Side-chain preferences of a nanobody against putative gene 57 protein

A leucine on a helix of the target, putative gene 57 protein, lay cradled between the framework and binding loops of the starting nanobody. Around it were aromatic side chains, with acidic residues further back along the helix.

Target sequence: MTLFIAGVTLEEVREATVSALFVKLEQEKKALYLGAGSEDSLNLCKSTLDKVQEDYPLDDMEKDYLRDLLQFWLSRLFLGDGFEGEIPDSSEDLRRTATTAFTYTAAIRHYCM

Starting binder: QVQLVETGGGLVQPGGSLRLSCTASGYNFSSSFMNWVRQAPGKGLEWLSGIGGSSGRAYYVDSVKGRFTISRDNAKNTLYLQMNSLQPDDTAVYFCARLDITDLLSFRIYWGQGTQVTVSS

In silico complex, binder last:
């Protein structure tokens, strides 16, 4: 069964969330390998990713982890680098930005609330 | 009413330090992701740093990493930005900002009046 959350499907939300967590997982692994990370943070990322992939409810620490990650990306997108402080180079870029923002907001509401 | 008030700006010499504060009211500050942004004269907004509510996990743009430190005191509803090794191109109006995503049909961005930081010899 496919459910729509404000113009995106739950599968699209899940795929975007998994993608964001995979990117973060690689950063956590690299940070730990270089001596700058923490095993607790890596394990929390792994647990969050596994539960999102299996559609299993997150605990409070996992919800905080995912919410912070997605809010970080939303903040970058709306408050700076994602906009570059310049006129967008095309209407496609604006549409892509809005879709990403909408999807991450839906992910926060679905998984973290 | 959501209200954000930035303080702590001023004139400093290159290489100097400054600590900005942002006092928040009208929402659940302790559960909210909070941000610092700046706007240099004639330029757009530049995101600098963000910090998670209960987690306290901090994020930085590469250009300020190592020089700036974001922190918060949830008991005082206050967000901080410690700025070290300031250079002239750090000159800007600095804002704390909250992105409210409660309404999926319209996002709201809240920020205060800003505080001026000027780095000049």
């Amino acid at each position: 069964m496919t459910l729509f959350i404000a113009g995106v499907t739950l599968e699209e939300v899940r795929e975007a969330t998994v993608s964001a967590l995979f990117v973060k997982l690689e950063q956590e692994k690299k940070a730990l390998y270089l001596g700058a990370g923490s095993e607790d943070s890596l394990n929390l990322c792994k647990s969050t990713l596994d539960k999102v992939q299996e559609d299993y409810p997150l605990d409070d620490m996992e919800k905080d982890y995912l919410r912070d990650l997605l809010q970080f990306w939303l903040s970058r997108l709306f408050l700076g680098d994602g906009f570059e402080g310049e006129i967008p180079d095309s209407s496609e870029d604006l549409r892509r930005t809005a879709t990403t923002a909408f999807t991450y907001t839906a992910a926060i509401r679905h998984y973290c609330m | 009413q959501v209200q954000l008030v930035e303080t702590g700006g001023g004139l400093v010499q290159p290489g100097g330090s400054l600590r900005l504060s942002c006092t928040a009211s009208g929402y659940n500050f302790s559960s909210s992701f909070m941000n610092w942004v700046r706007q240099a004269p004639g330029k757009g907004l530049e995101w600098l740093s963000g910090i998670g509510g209960s987690s306290g996990r901090a994020y930085y743009v590469d250009s300020v990493k190592g020089r700036f430190t974001i922190s918060r005191d949830n008991a005082k509803n206050t967000l901080y930005l410690q700025m070290n090794s300031l250079q002239p191109d750090d000159t800007a109006v600095y804002f704390c900002a909250r992105l409210d995503i409660t309404d999926l049909l319209s996002f709201r961005i809240y920020w205060g009046q800003g505080t001026q930081v000027t780095v000049s010899s």

None of these binders was made or assayed, so all structures and binding effects are computed predictions. Numbering is sequential along each chain and follows no antibody scheme. Each trial altered the working design, the best binder up to that point.

(1) With T102D/F107L, predicted association with the target seemed to hold. In CDR3, Asp102 kept the hydrogen bond to target Arg109, a backbone contact that needs no particular side chain. Leu107 still touched target Phe78 but lost Ala101 and Thr105. The starting design was retained.

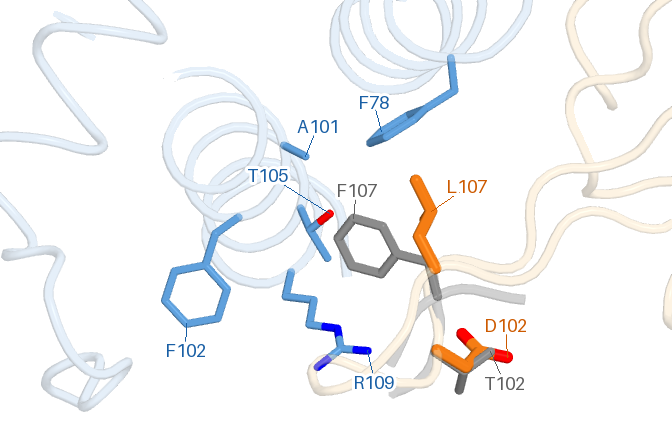
T102D/F107L, with old side chains gray, new ones orange, and target Phe78, Ala101, Thr105 and Arg109 blue. These views use one predicted model apiece and draw its polar contacts as dashes; the discussion ignores those that don't recur across predictions.

(2) S54K/T102Y yielded a binder predicted to be looser. Binder Ser54 had grazed target Asp64, and Thr102 had bonded to target Arg109. The variant could not be placed reliably, leaving the loss unexplained, and it was discarded.

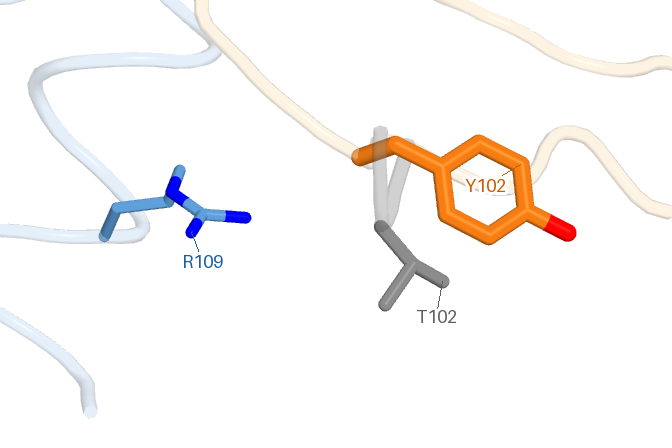
T102Y overlaid on the earlier pose, beside target Arg109.

(3) Following F33R/R57M, computed affinity fell sharply, and the pair was rejected. Binder Phe33 had rested on target Asp68, Gln71 and Phe72, while Arg57 had formed a salt bridge with that aspartate. No dependable pose emerged, and either substitution could have been responsible.

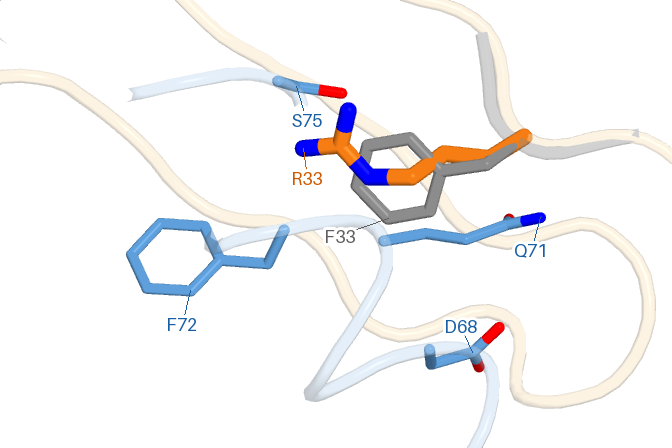
F33R overlaid on the earlier pose, near target Asp68, Gln71 and Phe72.

(4) The model indicated that S54R/R57M strengthened the interface. In CDR2, Arg54 lay against target Asp64, which serine had scarcely reached, while Met57 kept target Tyr65 but surrendered the salt bridge to Asp68. A long, positive side chain plausibly suited this acidic patch, although neither substitution was isolated. Both entered the working design.

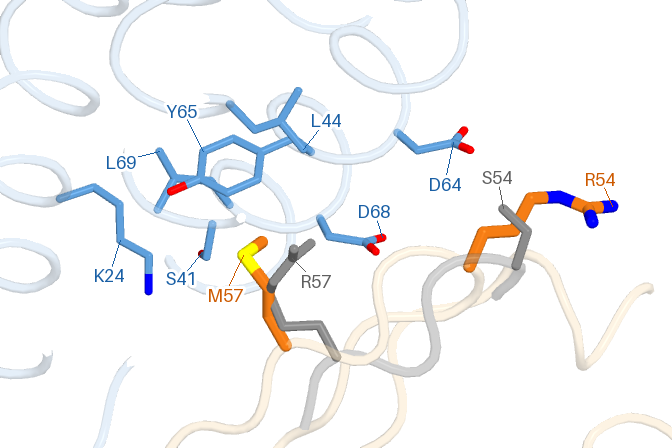
S54R/R57M with target Asp64, Tyr65 and Asp68.

(5) With S55T/I101D, predicted association seemed to improve. Binder Ile101 had touched target Leu74; Asp101 instead formed a salt bridge with target Arg67, hydrogen-bonded to Gln71 and met Ile108, suggesting that this spot rewards polar pairing. Binder Thr55 kept a hydrogen bond to target Asp68 and added contact with Asp64. Both were carried forward.

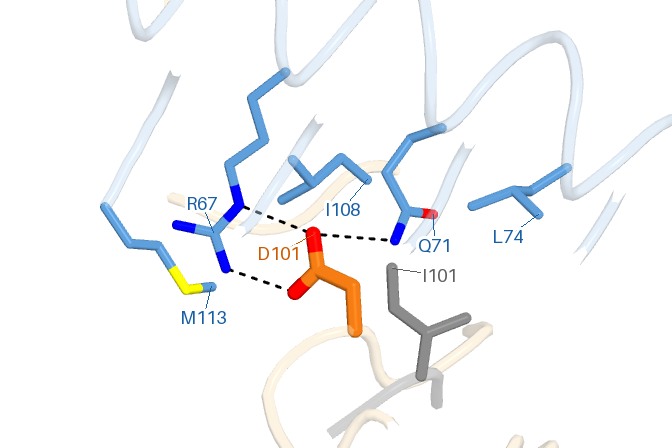
I101D with target Arg67, Gln71, Leu74 and Ile108.

(6) Y59V/L104S gave a looser binder in the prediction and was set aside. Binder Val59 kept target Phe72 but lost Lys24, and Ser104 kept target Arg109 but lost Thr105. The smaller side chains probably buried less surface, a cost that new contacts elsewhere did not appear to repay.

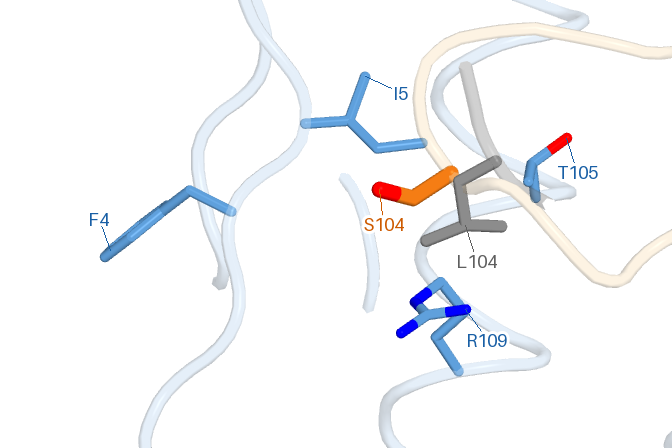
L104S with target Ile5, Thr105 and Arg109.

(7) After the reversion T55S, computed affinity decreased. Serine still hydrogen-bonded to target Asp68 but lacked threonine's packing against Asp64 and Asp68, and binder Asp101 lost target Ile108. Threonine's extra methyl group therefore appeared to contribute in its own right, and Thr55 stayed.

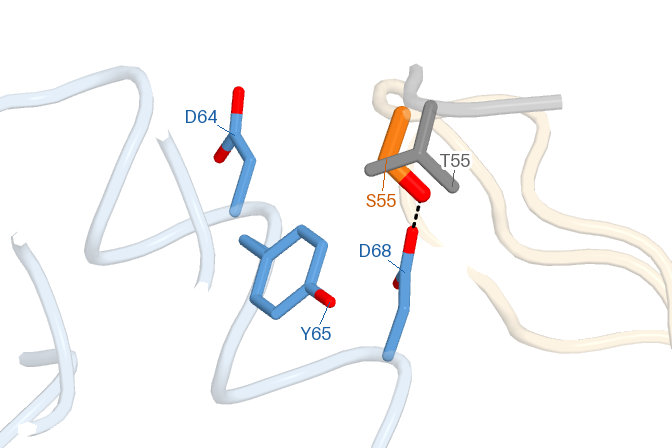
T55S with target Asp64, Tyr65 and Asp68.

(8) In the model, I109T strengthened the interface, and it joined the working design. Binder Thr109 touched target Leu79 as isoleucine had, while framework Trp47 lost its packing and backbone hydrogen bond with that leucine. These contacts did not explain the gain.

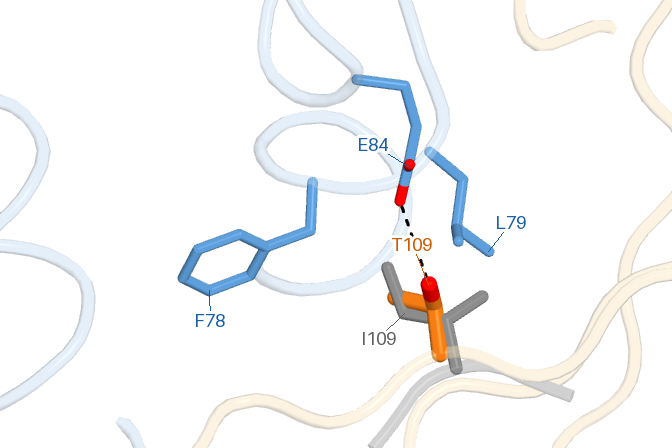
I109T with target Phe78, Leu79 and Glu84.

(9) With Y59L, modelled association appeared unchanged. Leucine preserved the contact with target Phe72, and binder Met57 gained target Asp68 and Leu69. A sizeable aliphatic side chain could apparently replace the ring, but the working design kept Tyr59.

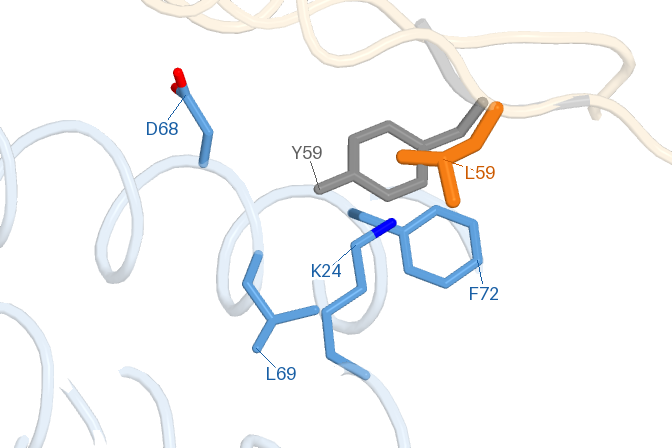
Y59L with target Lys24, Asp68, Leu69 and Phe72.

(10) D101P produced a binder expected to be far looser, and was rejected. Proline only brushed the target, losing the salt bridge to its Arg67 and the hydrogen bond to its Gln71. Binder Leu99 also lost its backbone bond to that glutamine. Proline offers neither charge nor a backbone amide hydrogen, and probably disrupted this polar network.

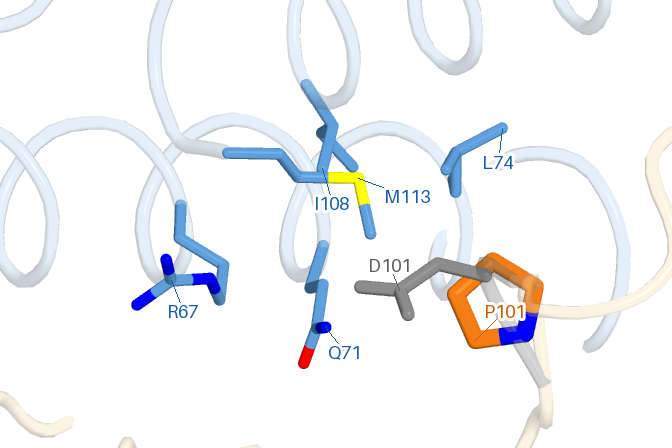
D101P with target Arg67, Gln71, Leu74 and Ile108.

(11) Predicted affinity decreased following D101I/T109P, and neither was kept. Binder Ile101 rested against target Gln71, Leu74 and Ile108 without aspartate's polar bonds, while Pro109 hardly reached target Leu79. Nonpolar contact seemed a poor exchange for the salt bridge, though the proline may have shared the blame.

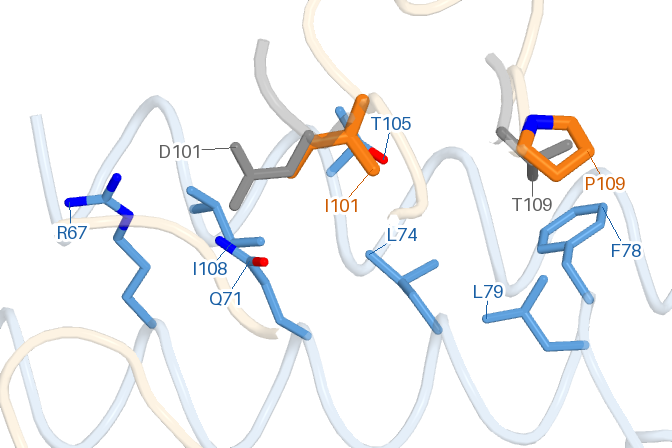
D101I/T109P with target Arg67, Gln71, Leu74, Leu79 and Ile108.

(12) According to the model, N35Y/F107V greatly weakened the interface. Binder Asn35 had hydrogen-bonded to target Ser75 and touched Leu79, whereas tyrosine merely leaned on that serine. Val107 retained only target Phe78, and binder Phe33, Ala97 and Leu99 each lost an interaction. The bulky tyrosine may have unsettled its neighbours, but it was not tried alone. The pair was dropped.

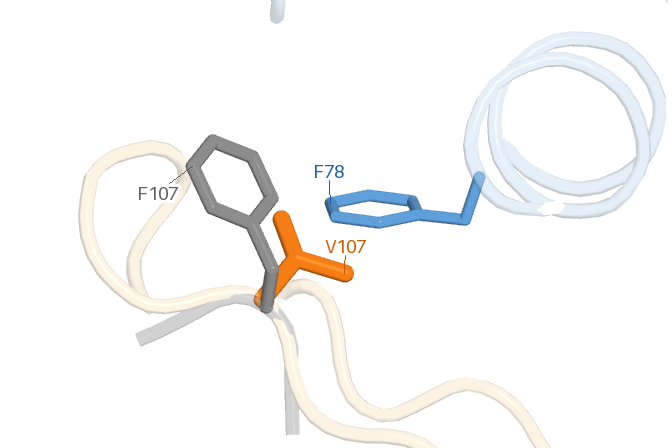
F107V beside target Phe78, with the old binder overlaid on the new pose.

(13) With F33T, predicted association seemed to deteriorate severely. The CDR1 ring had spanned target Asp68, Gln71, Phe72 and Ser75; threonine reached only Gln71, and binder Asn35 lost its hydrogen bond to target Ser75. This stretch of helix appeared to need a broad side chain across it, and Phe33 remained.

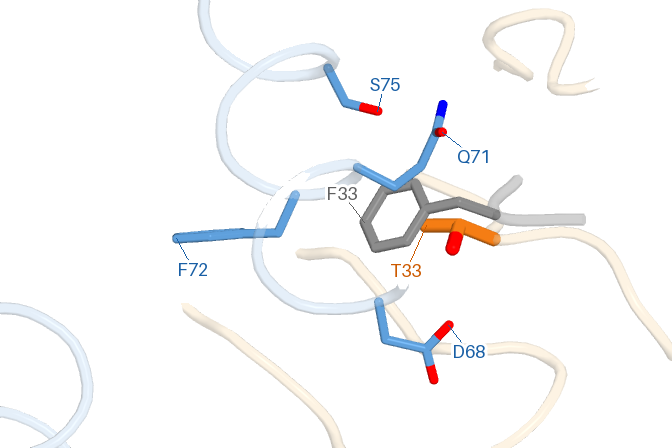
F33T with target Asp68, Gln71, Phe72 and Ser75.

(14) D101Q/F107M yielded a much looser modelled binder and was discarded. Binder Gln101 touched target Leu74 but made neither of aspartate's bonds, and Met107 kept only target Phe78. Polarity without negative charge may have been insufficient at position 101, although the methionine's share was unknown.

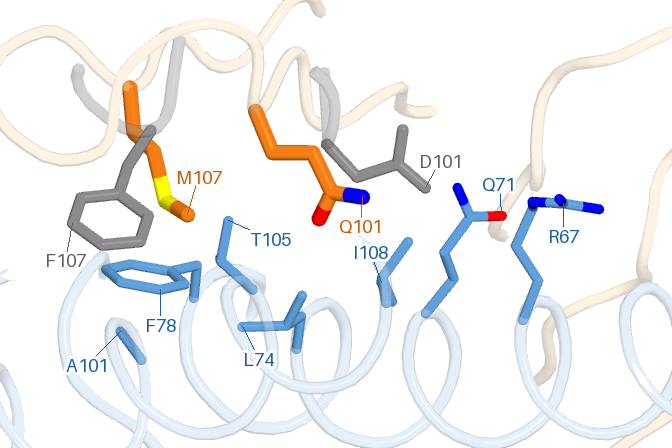
D101Q/F107M with target Arg67, Gln71, Leu74 and Phe78.

(15) Computed affinity was maintained following F107L. Leucine again held target Phe78 while releasing Ala101 and Thr105, implying that those latter contacts were dispensable. That cast suspicion on the accompanying substitutions in trials 12 and 14, without clearing valine or methionine. The working design kept Phe107.

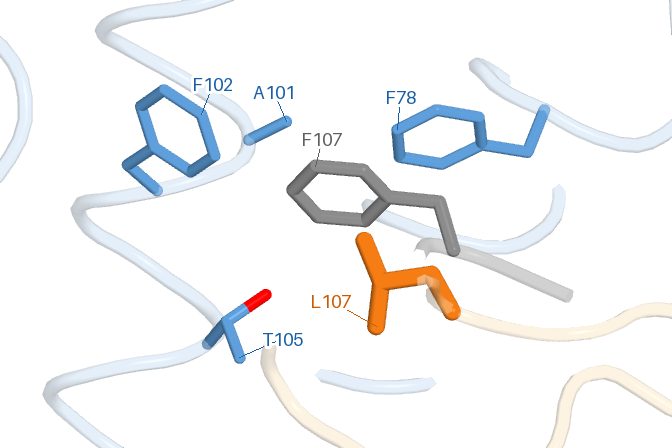
F107L with target Phe78, Ala101, Phe102 and Thr105.

(16) The model indicated that F33I/N35Q weakened the interface greatly, and both were rejected. With no trustworthy pose, the new contacts were unknown. Removing the binder's Phe33 ring was a plausible cause, given trial 13, but lengthening Asn35 might also have spoiled its bond to target Ser75.

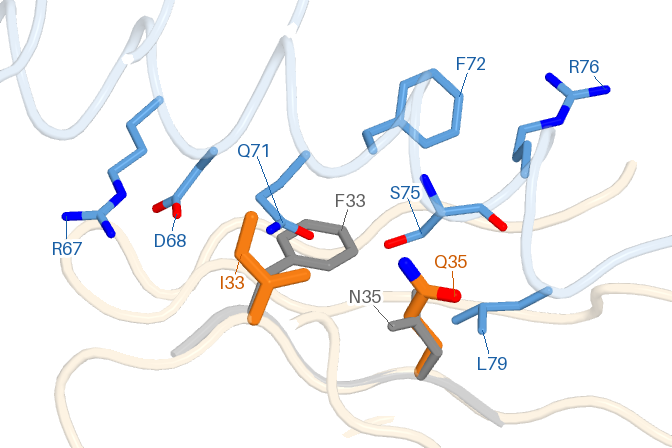
F33I/N35Q overlaid on the earlier pose, near target Gln71, Phe72, Ser75 and Leu79.

(17) With T55D/Y59A, predicted association appeared far poorer, and the variant, which had no reliable placement, was dropped. Binder Asp55 would bring negative charge near target Asp64 and Asp68, while Ala59 would probably fall short of target Phe72. Either could have accounted for the loss.

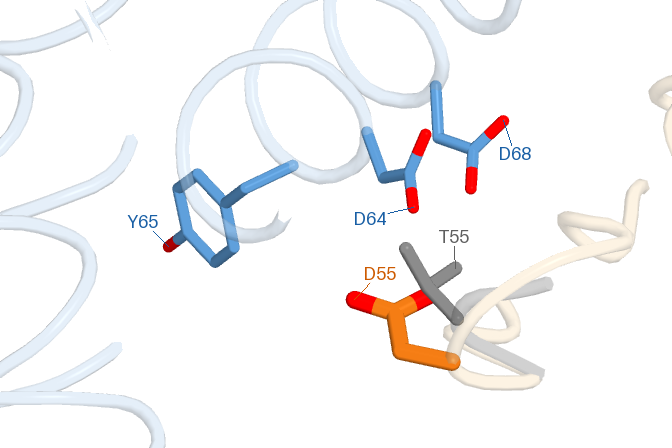
T55D overlaid on the earlier pose, near target Asp64, Tyr65 and Asp68.

(18) G52L/A97S gave a binder predicted to be much looser, and was not adopted. Binder Gly52 had grazed target Asp68, and Ala97 had touched target Leu79. The new pose was uncertain, but leucine may have lacked room, or serine's hydroxyl may have suited a nonpolar contact poorly.

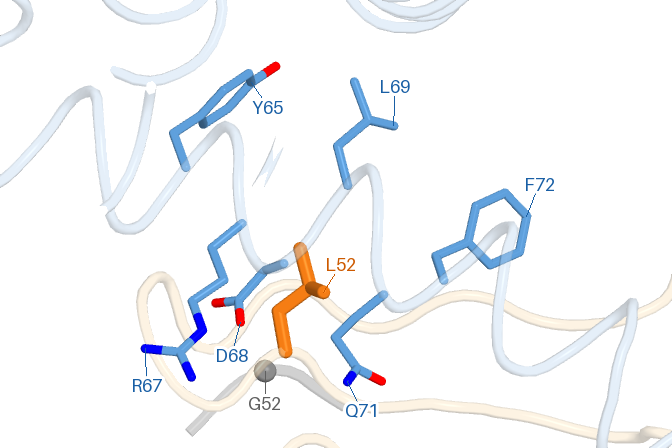
G52L overlaid on the earlier pose, near target Asp68, Gln71 and Phe72.

(19) Following R54H/D103G, computed affinity decreased, and the working design stood. Binder His54 gained hydrogen bonds to target Asp68 but lacked arginine's salt bridge to Asp64. Binder Gly103 remained peripheral, yet nearby Asp101 lost its bridge to target Arg67. The lost charge pairs probably outweighed the new bonds, though the substitutions were not separated.

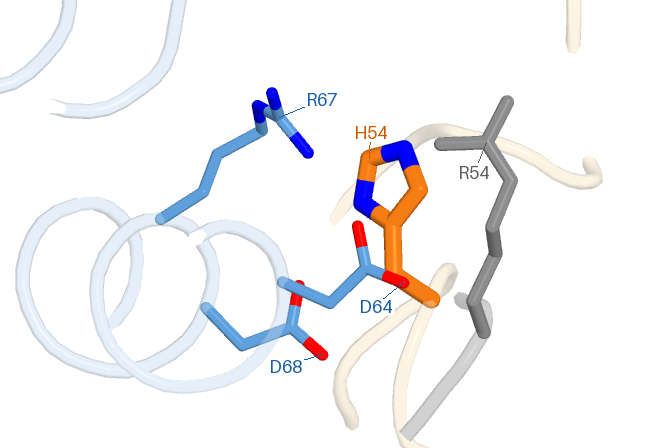
R54H with target Asp64, Arg67 and Asp68.

The best design was that of trial 8, carrying S54R/S55T/R57M/I101D/I109T. It was predicted to bind far better than the starting nanobody, with a confidently modelled interface.

Final binder: QVQLVETGGGLVQPGGSLRLSCTASGYNFSSSFMNWVRQAPGKGLEWLSGIGGRTGMAYYVDSVKGRFTISRDNAKNTLYLQMNSLQPDDTAVYFCARLDDTDLLSFRTYWGQGTQVTVSS

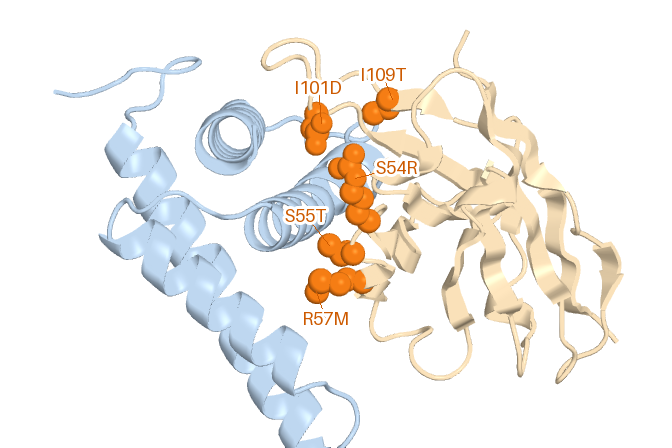
The final complex, with the target pale blue, the binder pale orange and side chains that differ from the start as orange spheres.

The predictions favored a nonpolar centre bordered by matched charges. At the centre, binder Phe33 covered the target helix from Asp68 to Ser75, and the compact binder Asn35 hydrogen-bonded to that serine. Binder Asn35, Ala97, Thr109 and Trp111 surrounded target Leu79, with threonine preferred to isoleucine at 109 for no evident structural reason. Binder positions 59 and 107 accepted either their aromatic residue or leucine against target Phe72 and Phe78, respectively.

At the border, the predictions favored binder Asp101 facing target Arg67 and Gln71, Thr55 against target Asp64 and Asp68, and Arg54, introduced together with Met57, opposite target Asp64. They argued most directly against replacing the binder's Phe33 with a small residue, Asp101 with proline, or Thr55 with serine. On the less certain evidence of paired substitutions, they also discouraged other uncharged residues at binder position 101, added bulk at 35 or 52, negative charge at 55, and small side chains at 59 or 104.